# Side-chain swaps in a nanobody against a transposase

The target was a transposase, possibly a single domain of it: MRMFIDLPAVYLHRDPIDFRVGIDGLAARVEQEMALSPLTGALFIFTNRRRDRVKILYWDQTGFALWVKRLEAARFAWPRKVSEAVLTLSEDQLQWLLAGYDITLMKPHPSLVYQRVS

The starting nanobody, numbered sequentially along the chain: QVQLQESGGGLVQAGGSLTLSCAVSGLSLSRLSVGWFRQAPGKEREFVAAITRRDGRTYYTDSVKGRFTISRDNAKNTVFLQMNSLKPEDTAVYYCAAGYGINLNGQVKERYYNYWGQGTQVTVSS

The predicted pose of the binder on its target:
Amino acid sequence: MRMFIDLPAVYLHRDPIDFRVGIDGLAARVEQEMALSPLTGALFIFTNRRRDRVKILYWDQTGFALWVKRLEAARFAWPRKVSEAVLTLSEDQLQWLLAGYDITLMKPHPSLVYQRVS
Amino acid sequence: QVQLQESGGGLVQAGGSLTLSCAVSGLSLSRLSVGWFRQAPGKEREFVAAITRRDGRTYYTDSVKGRFTISRDNAKNTVFLQMNSLKPEDTAVYYCAAGYGINLNGQVKERYYNYWGQGTQVTVSS
Repeated sequence: MRMFIDLPAVYLHRDPIDFRVGIDGLAARVEQEMALSPLTGALFIFTNRRRDRVKILYWDQTGFALWVKRLEAARFAWPRKVSEAVLTLSEDQLQWLLAGYDITLMKPHPSLVYQRVS
Repeated sequence: QVQLQESGGGLVQAGGSLTLSCAVSGLSLSRLSVGWFRQAPGKEREFVAAITRRDGRTYYTDSVKGRFTISRDNAKNTVFLQMNSLKPEDTAVYYCAAGYGINLNGQVKERYYNYWGQGTQVTVSS
């Protein structure tokens, strides 16, 4: 099963956090700092101060799941220059972030809408 | 415990104006983006307008640009939708919603909104 296909929403916590907290600490951050319920099935994405780790918290109907990735020789290109403290990502942007791209620099082709032919 | 309550709906003649209000409780508007959606009978719910939480940037669906204005009053914790030059096709139930509803590409999607009001009916007669 693909972990990230058909997700309801992806929310990124812009500011790094201390990863010594466990699942309950991350869930509390979602409630307190993002003003959202962590029980909706959305993905909540965090990084540490060094930006060499990502944690993704989500509720899978039976419990919290925590997905963790550590880069061994690099840092994630985390979106730090945006004004919003919580960012909503598309599914593609999540995959690009996890692959190490700077998603603030990536722009998809615009969608074309043909409204008439003269 | 975030709660949203719409008001200001009603019956108005084509060409008229109406102001919808969305009162938010349980959270400051400085923390969440608020948007308006509408659903006409037999149609899918569609995005109308949104305002961002800090910089106040506004987003509109094409069919309402120039006619509708979204604004907020942080002291009253309320978001407004001023609807001018109303047309019969604007007839719908209007819903207020709160969340992080705009992704980095500027796309607005219903699933990005976590808190919803119960809706207020707007009817535009010809």

All structures and binding effects described here were computed, and none was measured.

1. With L32H, T52P and Y112F, predicted binding worsened sharply, and no reliable pose emerged. In the starting nanobody, CDR3 Tyr112 had rested against target Thr88 and hydrogen-bonded through its backbone to target Tyr11, while Leu32 in CDR1 and Thr52 in CDR2 made little or no contact. Phenylalanine could in principle keep that backbone bond, and proline might have distorted CDR2, but the swaps could not be separated.

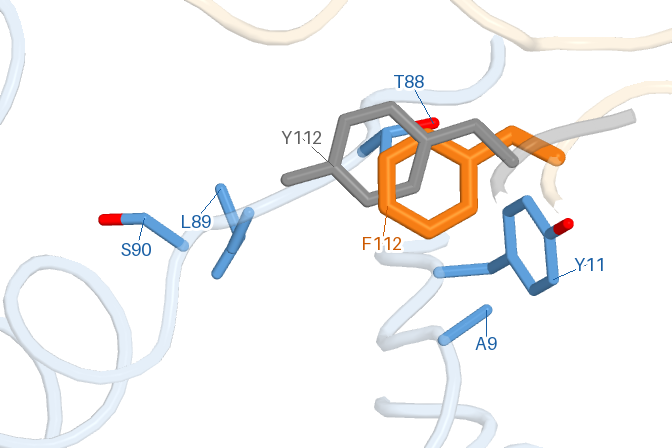
Y112F beside target Ala9, Tyr11 and Thr88, with the old side chain gray, the new one orange and target residues blue. Throughout, dashed lines are the polar contacts of just the one model drawn; the text counts only contacts that most of the models share.

2. Once L27M, Y112W and N114D were introduced, the nanobody became a far weaker binder in the prediction, with no dependable placement. Its Leu27 had touched target Ala35, and its Asn114 had hydrogen-bonded to target Tyr11 while lying against Leu36. A charge beside that leucine, or a bulkier ring beside target Thr88, may have been hard to accommodate.

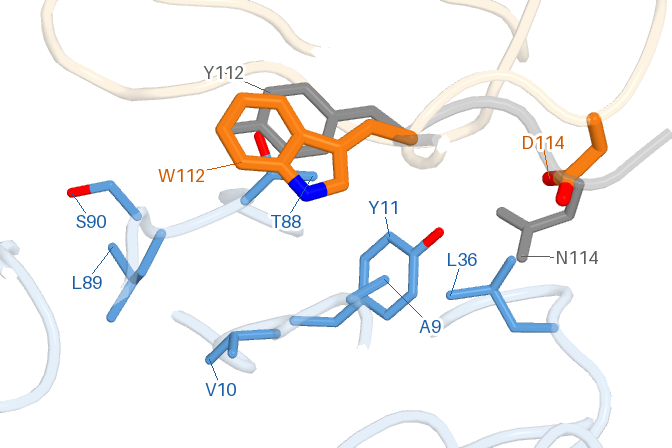
Y112W and N114D with target Tyr11, Leu36 and Thr88.

3. After Y115R alone, the computed affinity was lower. Tyr115, at the end of CDR3, had hydrogen-bonded to the backbone of target Ala35, whereas arginine only grazed Ala35, Leu36 and Ser37. A new bond from binder Arg53 to the backbone of target Val86 did not compensate. This largely nonpolar patch probably suited an aromatic ring better than a flexible, charged chain.

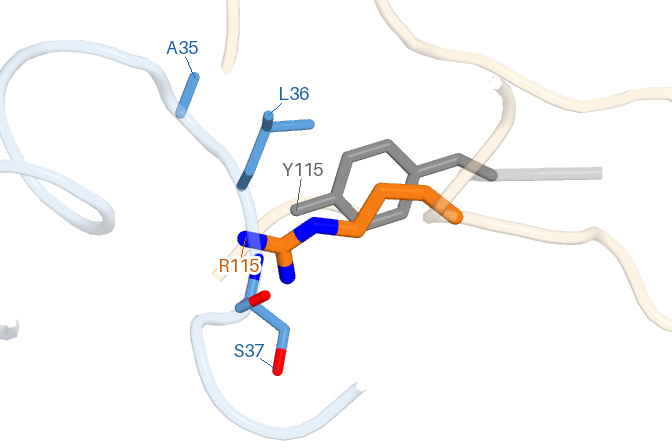
Y115R with target Ala35, Leu36 and Ser37.

4. R53F, Y100L and Y112V, placed in the baseline (still the starting design), shifted predicted binding very unfavorably and left the pose uncertain. Binder Arg53 had formed a salt bridge with target Glu84. Tyr100 of CDR3 had nestled among target Tyr11, Met34, Leu36 and Val86, hydrogen-bonding to the Met34 backbone. Losing the charge, or shrinking either tyrosine to an aliphatic residue, could have accounted for the drop.

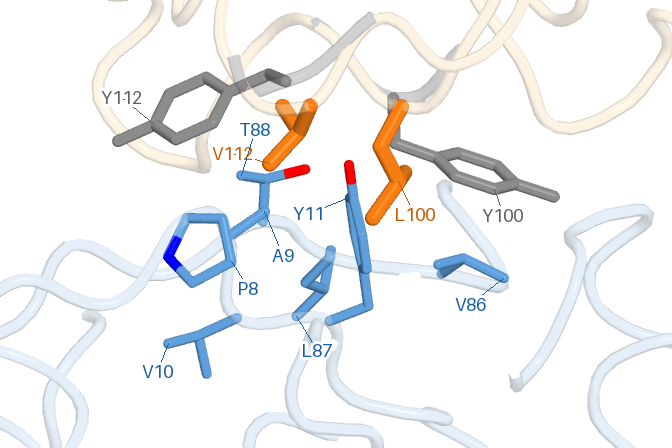
Y100L and Y112V laid onto the earlier design's pose, near target Tyr11, Val86 and Thr88.

5. Predicted binding with R111K improved. Arg111 in CDR3 had simply paired with target Glu91. Lysine kept that salt bridge, added another to target Asp6, hydrogen-bonded to the Leu7 backbone and lay along Pro8 and Ala9, although binder Leu27 slipped away from target Ala35. The charge was unchanged, so the slimmer tip of lysine presumably fitted this N-terminal stretch better. This mutant became the baseline.

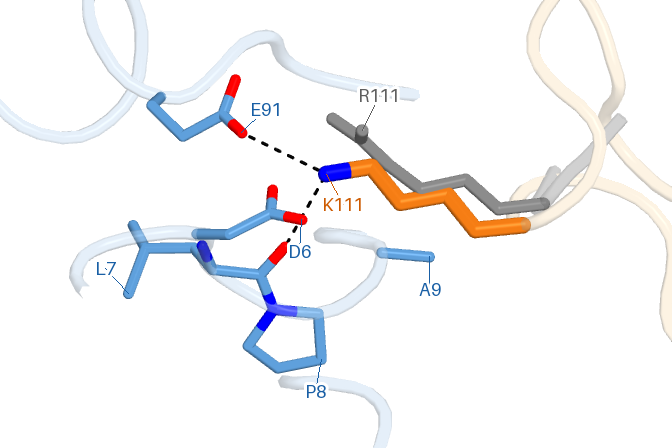
R111K with target Asp6, Leu7, Pro8, Ala9 and Glu91.

6. Once L27M, R31F and L104M went in, the nanobody was predicted to bind more weakly. In CDR1, Met27 regained contact with target Ala35, but Phe31 gave up the arginine's hydrogen bonds to the backbone of target Gln32 and Glu33. In CDR3, Met104 stayed against target Leu87, Leu89 and Ile103 and kept its main-chain bond to Thr88, trading Gln93 for Thr104. Hydrogen bonds from binder Tyr100 to target Thr88 and from binder Asn114 to target Tyr11 also disappeared, suggesting that CDR3 sat less well.

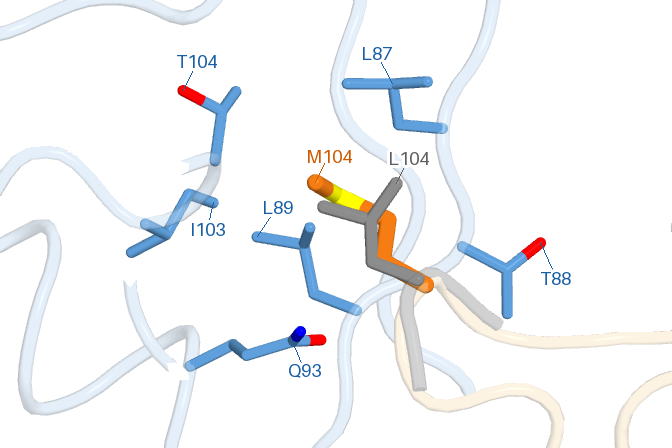
L104M with target Leu87, Leu89, Gln93, Ile103 and Thr104.

7. After Y100S, Q107E, Y112F and Y115K, all in CDR3, the expected affinity was far lower, and the complex could not be modelled with confidence. Serine was probably too small to fill the space Tyr100 had occupied between target Tyr11, Leu36 and Val86, and lysine again put a charge at binder position 115. Binder Gln107 had only brushed the target.

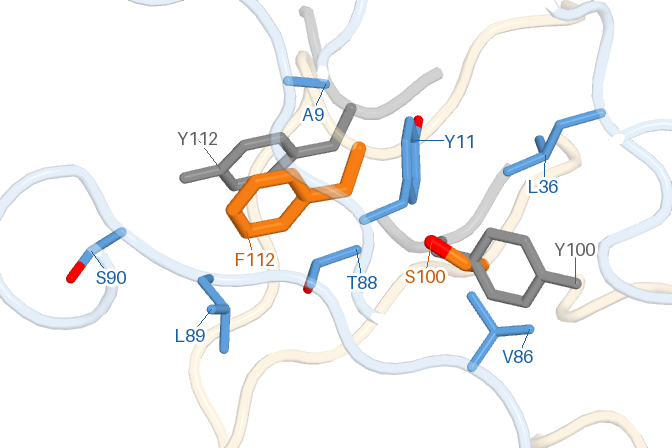
Y100S and Y112F with target Tyr11, Leu36, Val86 and Thr88.

8. Putting Y100F, N103W, K111F and Y115P into the baseline moved computed binding strongly for the worse, with no trustworthy pose. Binder Phe100 lacked the hydroxyl that had likely bonded to the target Met34 backbone, and Phe111 could not pair with target Asp6 or Glu91. With a large tryptophan and a rigid proline also entering CDR3, the value of that hydroxyl alone remained unknown.

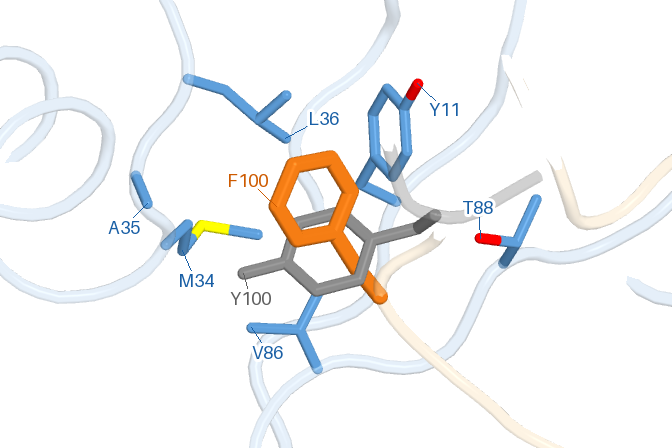
Y100F with target Tyr11, Met34, Leu36 and Val86.

9. Modelled binding with R54S, N103V, Q107E and K111R worsened greatly, and the nanobody found no settled position. In the baseline, CDR2 Arg54 had hydrogen-bonded to target Ser83 and leaned on Glu84, while CDR3 Asn103 lay against target Thr88. Undoing the favorable lysine swap plausibly contributed, as might shortening residue 54.

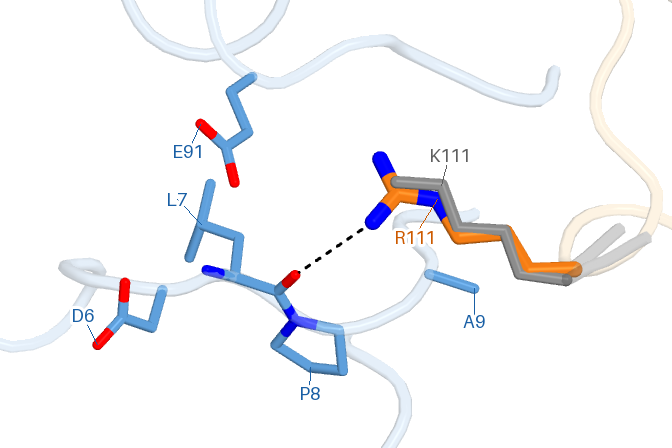
K111R with target Asp6, Leu7, Pro8, Ala9 and Glu91.

10. With I102F, G106L and Y112F introduced, the nanobody became a much weaker predicted binder, lacking a credible pose. Its Ile102 had only skimmed target Thr88, and its Gly106 made no lasting contact, so lost contacts explained little. The added bulk may have disturbed the fold of CDR3, especially if it relied on glycine's flexibility, though Y112F could not be excluded.

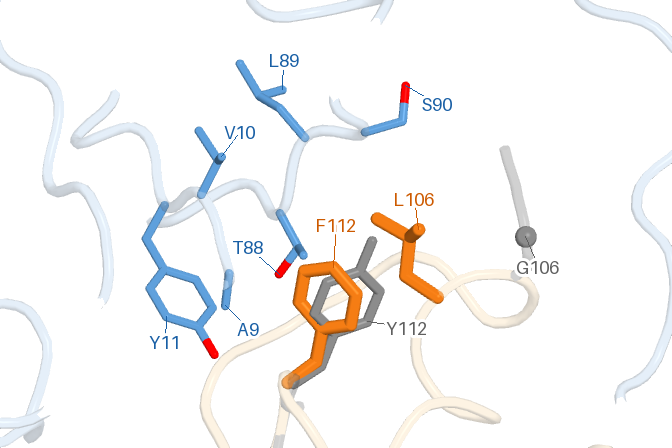
Y112F and G106L laid onto the earlier design's pose, near target Ala9, Tyr11 and Thr88.

11. After L32Y, S33D, D55E and Y113F, the predicted affinity was higher. Leu32 of CDR1 had scarcely reached target Met34 and Ala35, whereas the longer tyrosine hydrogen-bonded to the Ala35 backbone. The other swapped residues had no persistent contact before or after, making Tyr32 the likeliest contributor, though an unproven one. Binder Arg53 also settled against target Glu84, while Arg31 lost its bond to target Gln32 and Lys111 its bridge to target Glu91. All four swaps were carried into the baseline.

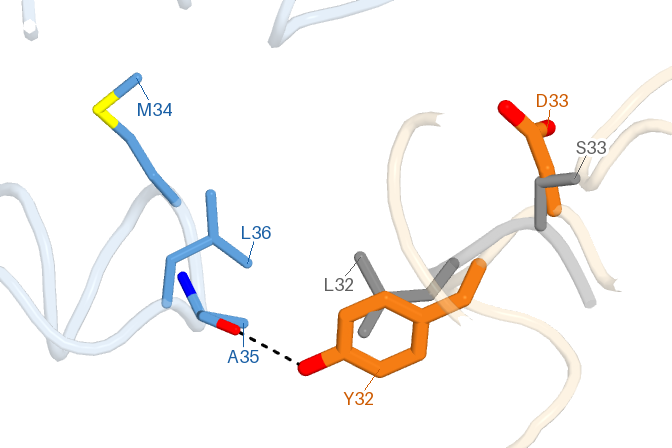
L32Y and S33D with target Met34, Ala35 and Leu36.

12. Y32L, R54S, N103V and F113A, placed in that baseline, shifted expected binding very unfavorably, and no convincing complex formed. The swaps removed the binder tyrosine that bonded to target Ala35, the arginine that now formed a salt bridge with target Glu84, and the asparagine lying on target Thr88 and Leu89. Binder Phe113 had made no stable contact, but its ring may have supported CDR3 from within.

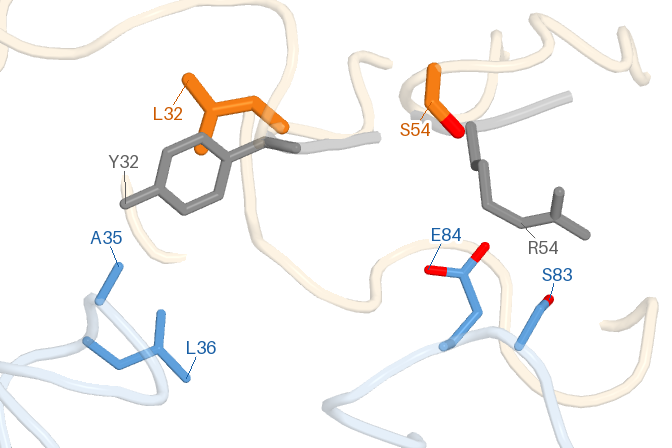
R54S and Y32L laid onto the earlier design's pose, near target Ala35, Leu36, Ser83 and Glu84.

13. Computed binding with R31K, Y32W and Y115F improved. Binder Trp32 exchanged the tyrosine's hydrogen bond for packing against target Ala35 and Leu36, a nonpolar surface that probably suited the broad indole. Lys31 dropped the arginine's contacts with target Glu33 and Ala35, and Lys111 recovered its bridge to target Glu91. Binder Tyr115 had by then been making only glancing contact, as did phenylalanine, so its hydroxyl seemed dispensable. The three swaps entered the baseline together, their separate shares unknown.

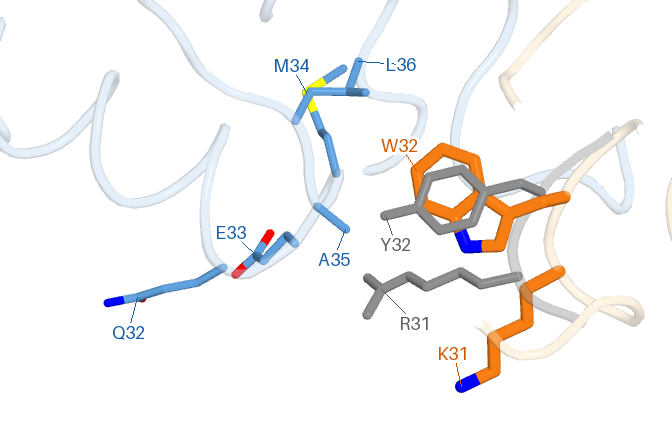
Y32W and R31K with target Glu33, Ala35 and Leu36.

14. Once R54K, N105D and Y112R were introduced, the nanobody was expected to bind far more weakly, and its placement was unresolved. Its Tyr112 had covered target Ala9 and Thr88, where arginine was probably a poor substitute for a ring. Binder Asn105 had hydrogen-bonded to target Gln93, and aspartate, charged and lacking the amide donor, may have upset that. Lys54 at least kept the charge that had paired with target Glu84.

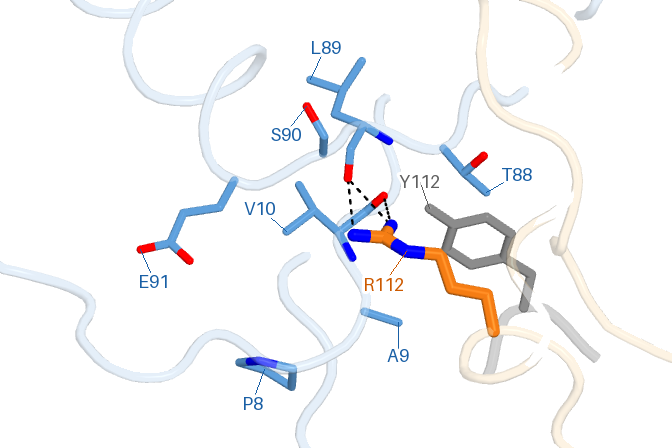
Y112R with target Ala9, Thr88 and Glu91.

15. After R54K, Y100M, L104Y and F115Y, the modelled affinity was much lower, without a firm pose to inspect. Binder Leu104 had fitted among target Leu87, Leu89, Gln93 and Ile103, where tyrosine may have been too large and polar. Methionine at binder position 100 offered neither ring nor hydroxyl. Either seemed a likelier cause than restoring the peripheral Tyr115.

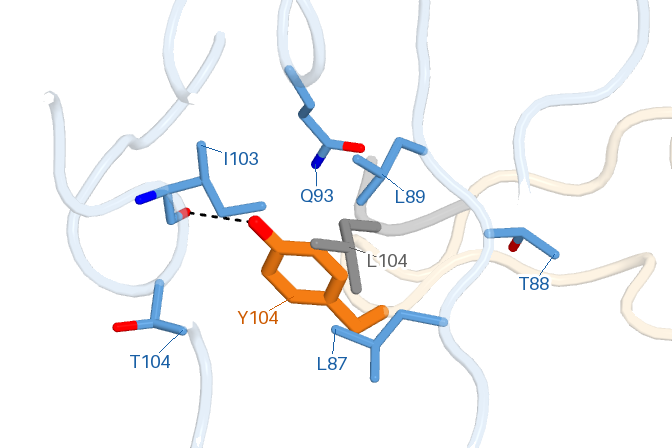
L104Y with target Leu87, Leu89, Gln93 and Ile103.

16. In the baseline, R54S, K111R and Y112F produced a large unfavorable shift in predicted binding. Binder Ser54 hydrogen-bonded to target Glu84, but the salt bridges to that glutamate from binder positions 53 and 54 were gone. Arg111 held on to target Leu7 and Pro8 while losing Ala9 and Glu91. Phe112 kept the tyrosine's contacts, and Asn105 gained a bond to target Ser90, so the lost charge pairs offered the more plausible explanation.

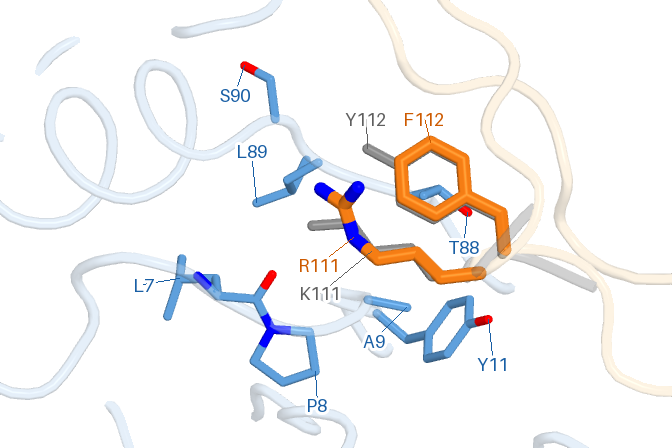
K111R and Y112F with target Leu7, Pro8, Ala9, Tyr11 and Thr88.

17. Predicted binding with R54H, Y100M, N105H and K109A worsened severely, and the binding mode was undefined. Histidine, being mostly neutral, was unlikely to replace binder Arg54 at target Glu84, and may have been too bulky to stand in for Asn105 at target Gln93. The Tyr100 ring was again missing from CDR3, whereas Lys109 had only just reached target Glu91.

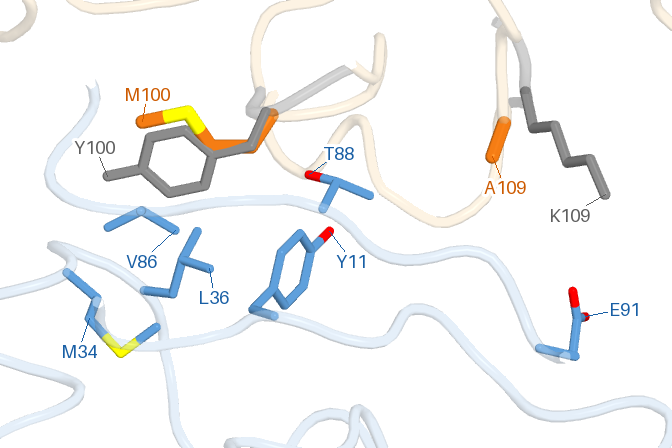
Y100M and K109A laid onto the earlier design's pose, near target Tyr11, Met34, Val86 and Glu91.

The best design was mutant 13, which carried R31K, L32W, S33D, D55E, R111K, Y113F and Y115F relative to the start. It was predicted to bind far better than the starting nanobody, through a confidently modelled interface.

Its sequence: QVQLQESGGGLVQAGGSLTLSCAVSGLSLSKWDVGWFRQAPGKEREFVAAITRREGRTYYTDSVKGRFTISRDNAKNTVFLQMNSLKPEDTAVYYCAAGYGINLNGQVKEKYFNFWGQGTQVTVSS

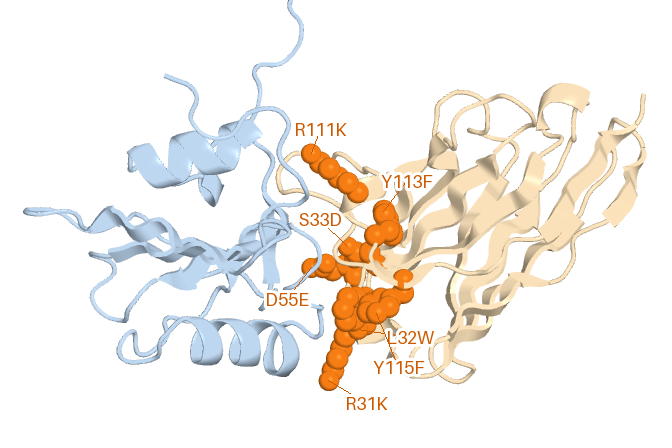
The final complex, with the target pale blue, the binder pale orange and side chains that differ from the start as orange spheres.

The predictions favored a binder that engaged this target mainly through CDR3. Tyr100 lay among target Tyr11, Met34, Leu36 and Val86, and Leu104 against target Leu87, Leu89 and Ile103, each with a backbone hydrogen bond to Thr88. Tyr112 covered target Ala9 and Thr88. Small amides completed the surface, with Asn103 at target Thr88 and Leu89, Asn105 at target Gln93 and Asn114 at target Tyr11. The only gain traced to a single swap was lysine over arginine at binder position 111, between the target's Leu7 to Ala9 segment and Glu91. Around that core, the better designs had a large aromatic at position 32 facing target Ala35 and Leu36, and arginines at 53 and 54 facing target Glu84.

The predictions argued against a positive charge at binder position 115, where an aromatic ring was tolerated, and against replacing Arg54, Tyr100, Leu104 or Tyr112, even conservatively. Those four were only ever changed alongside other residues, so the case for keeping each rested on its modelled contacts and on repeated losses in combination.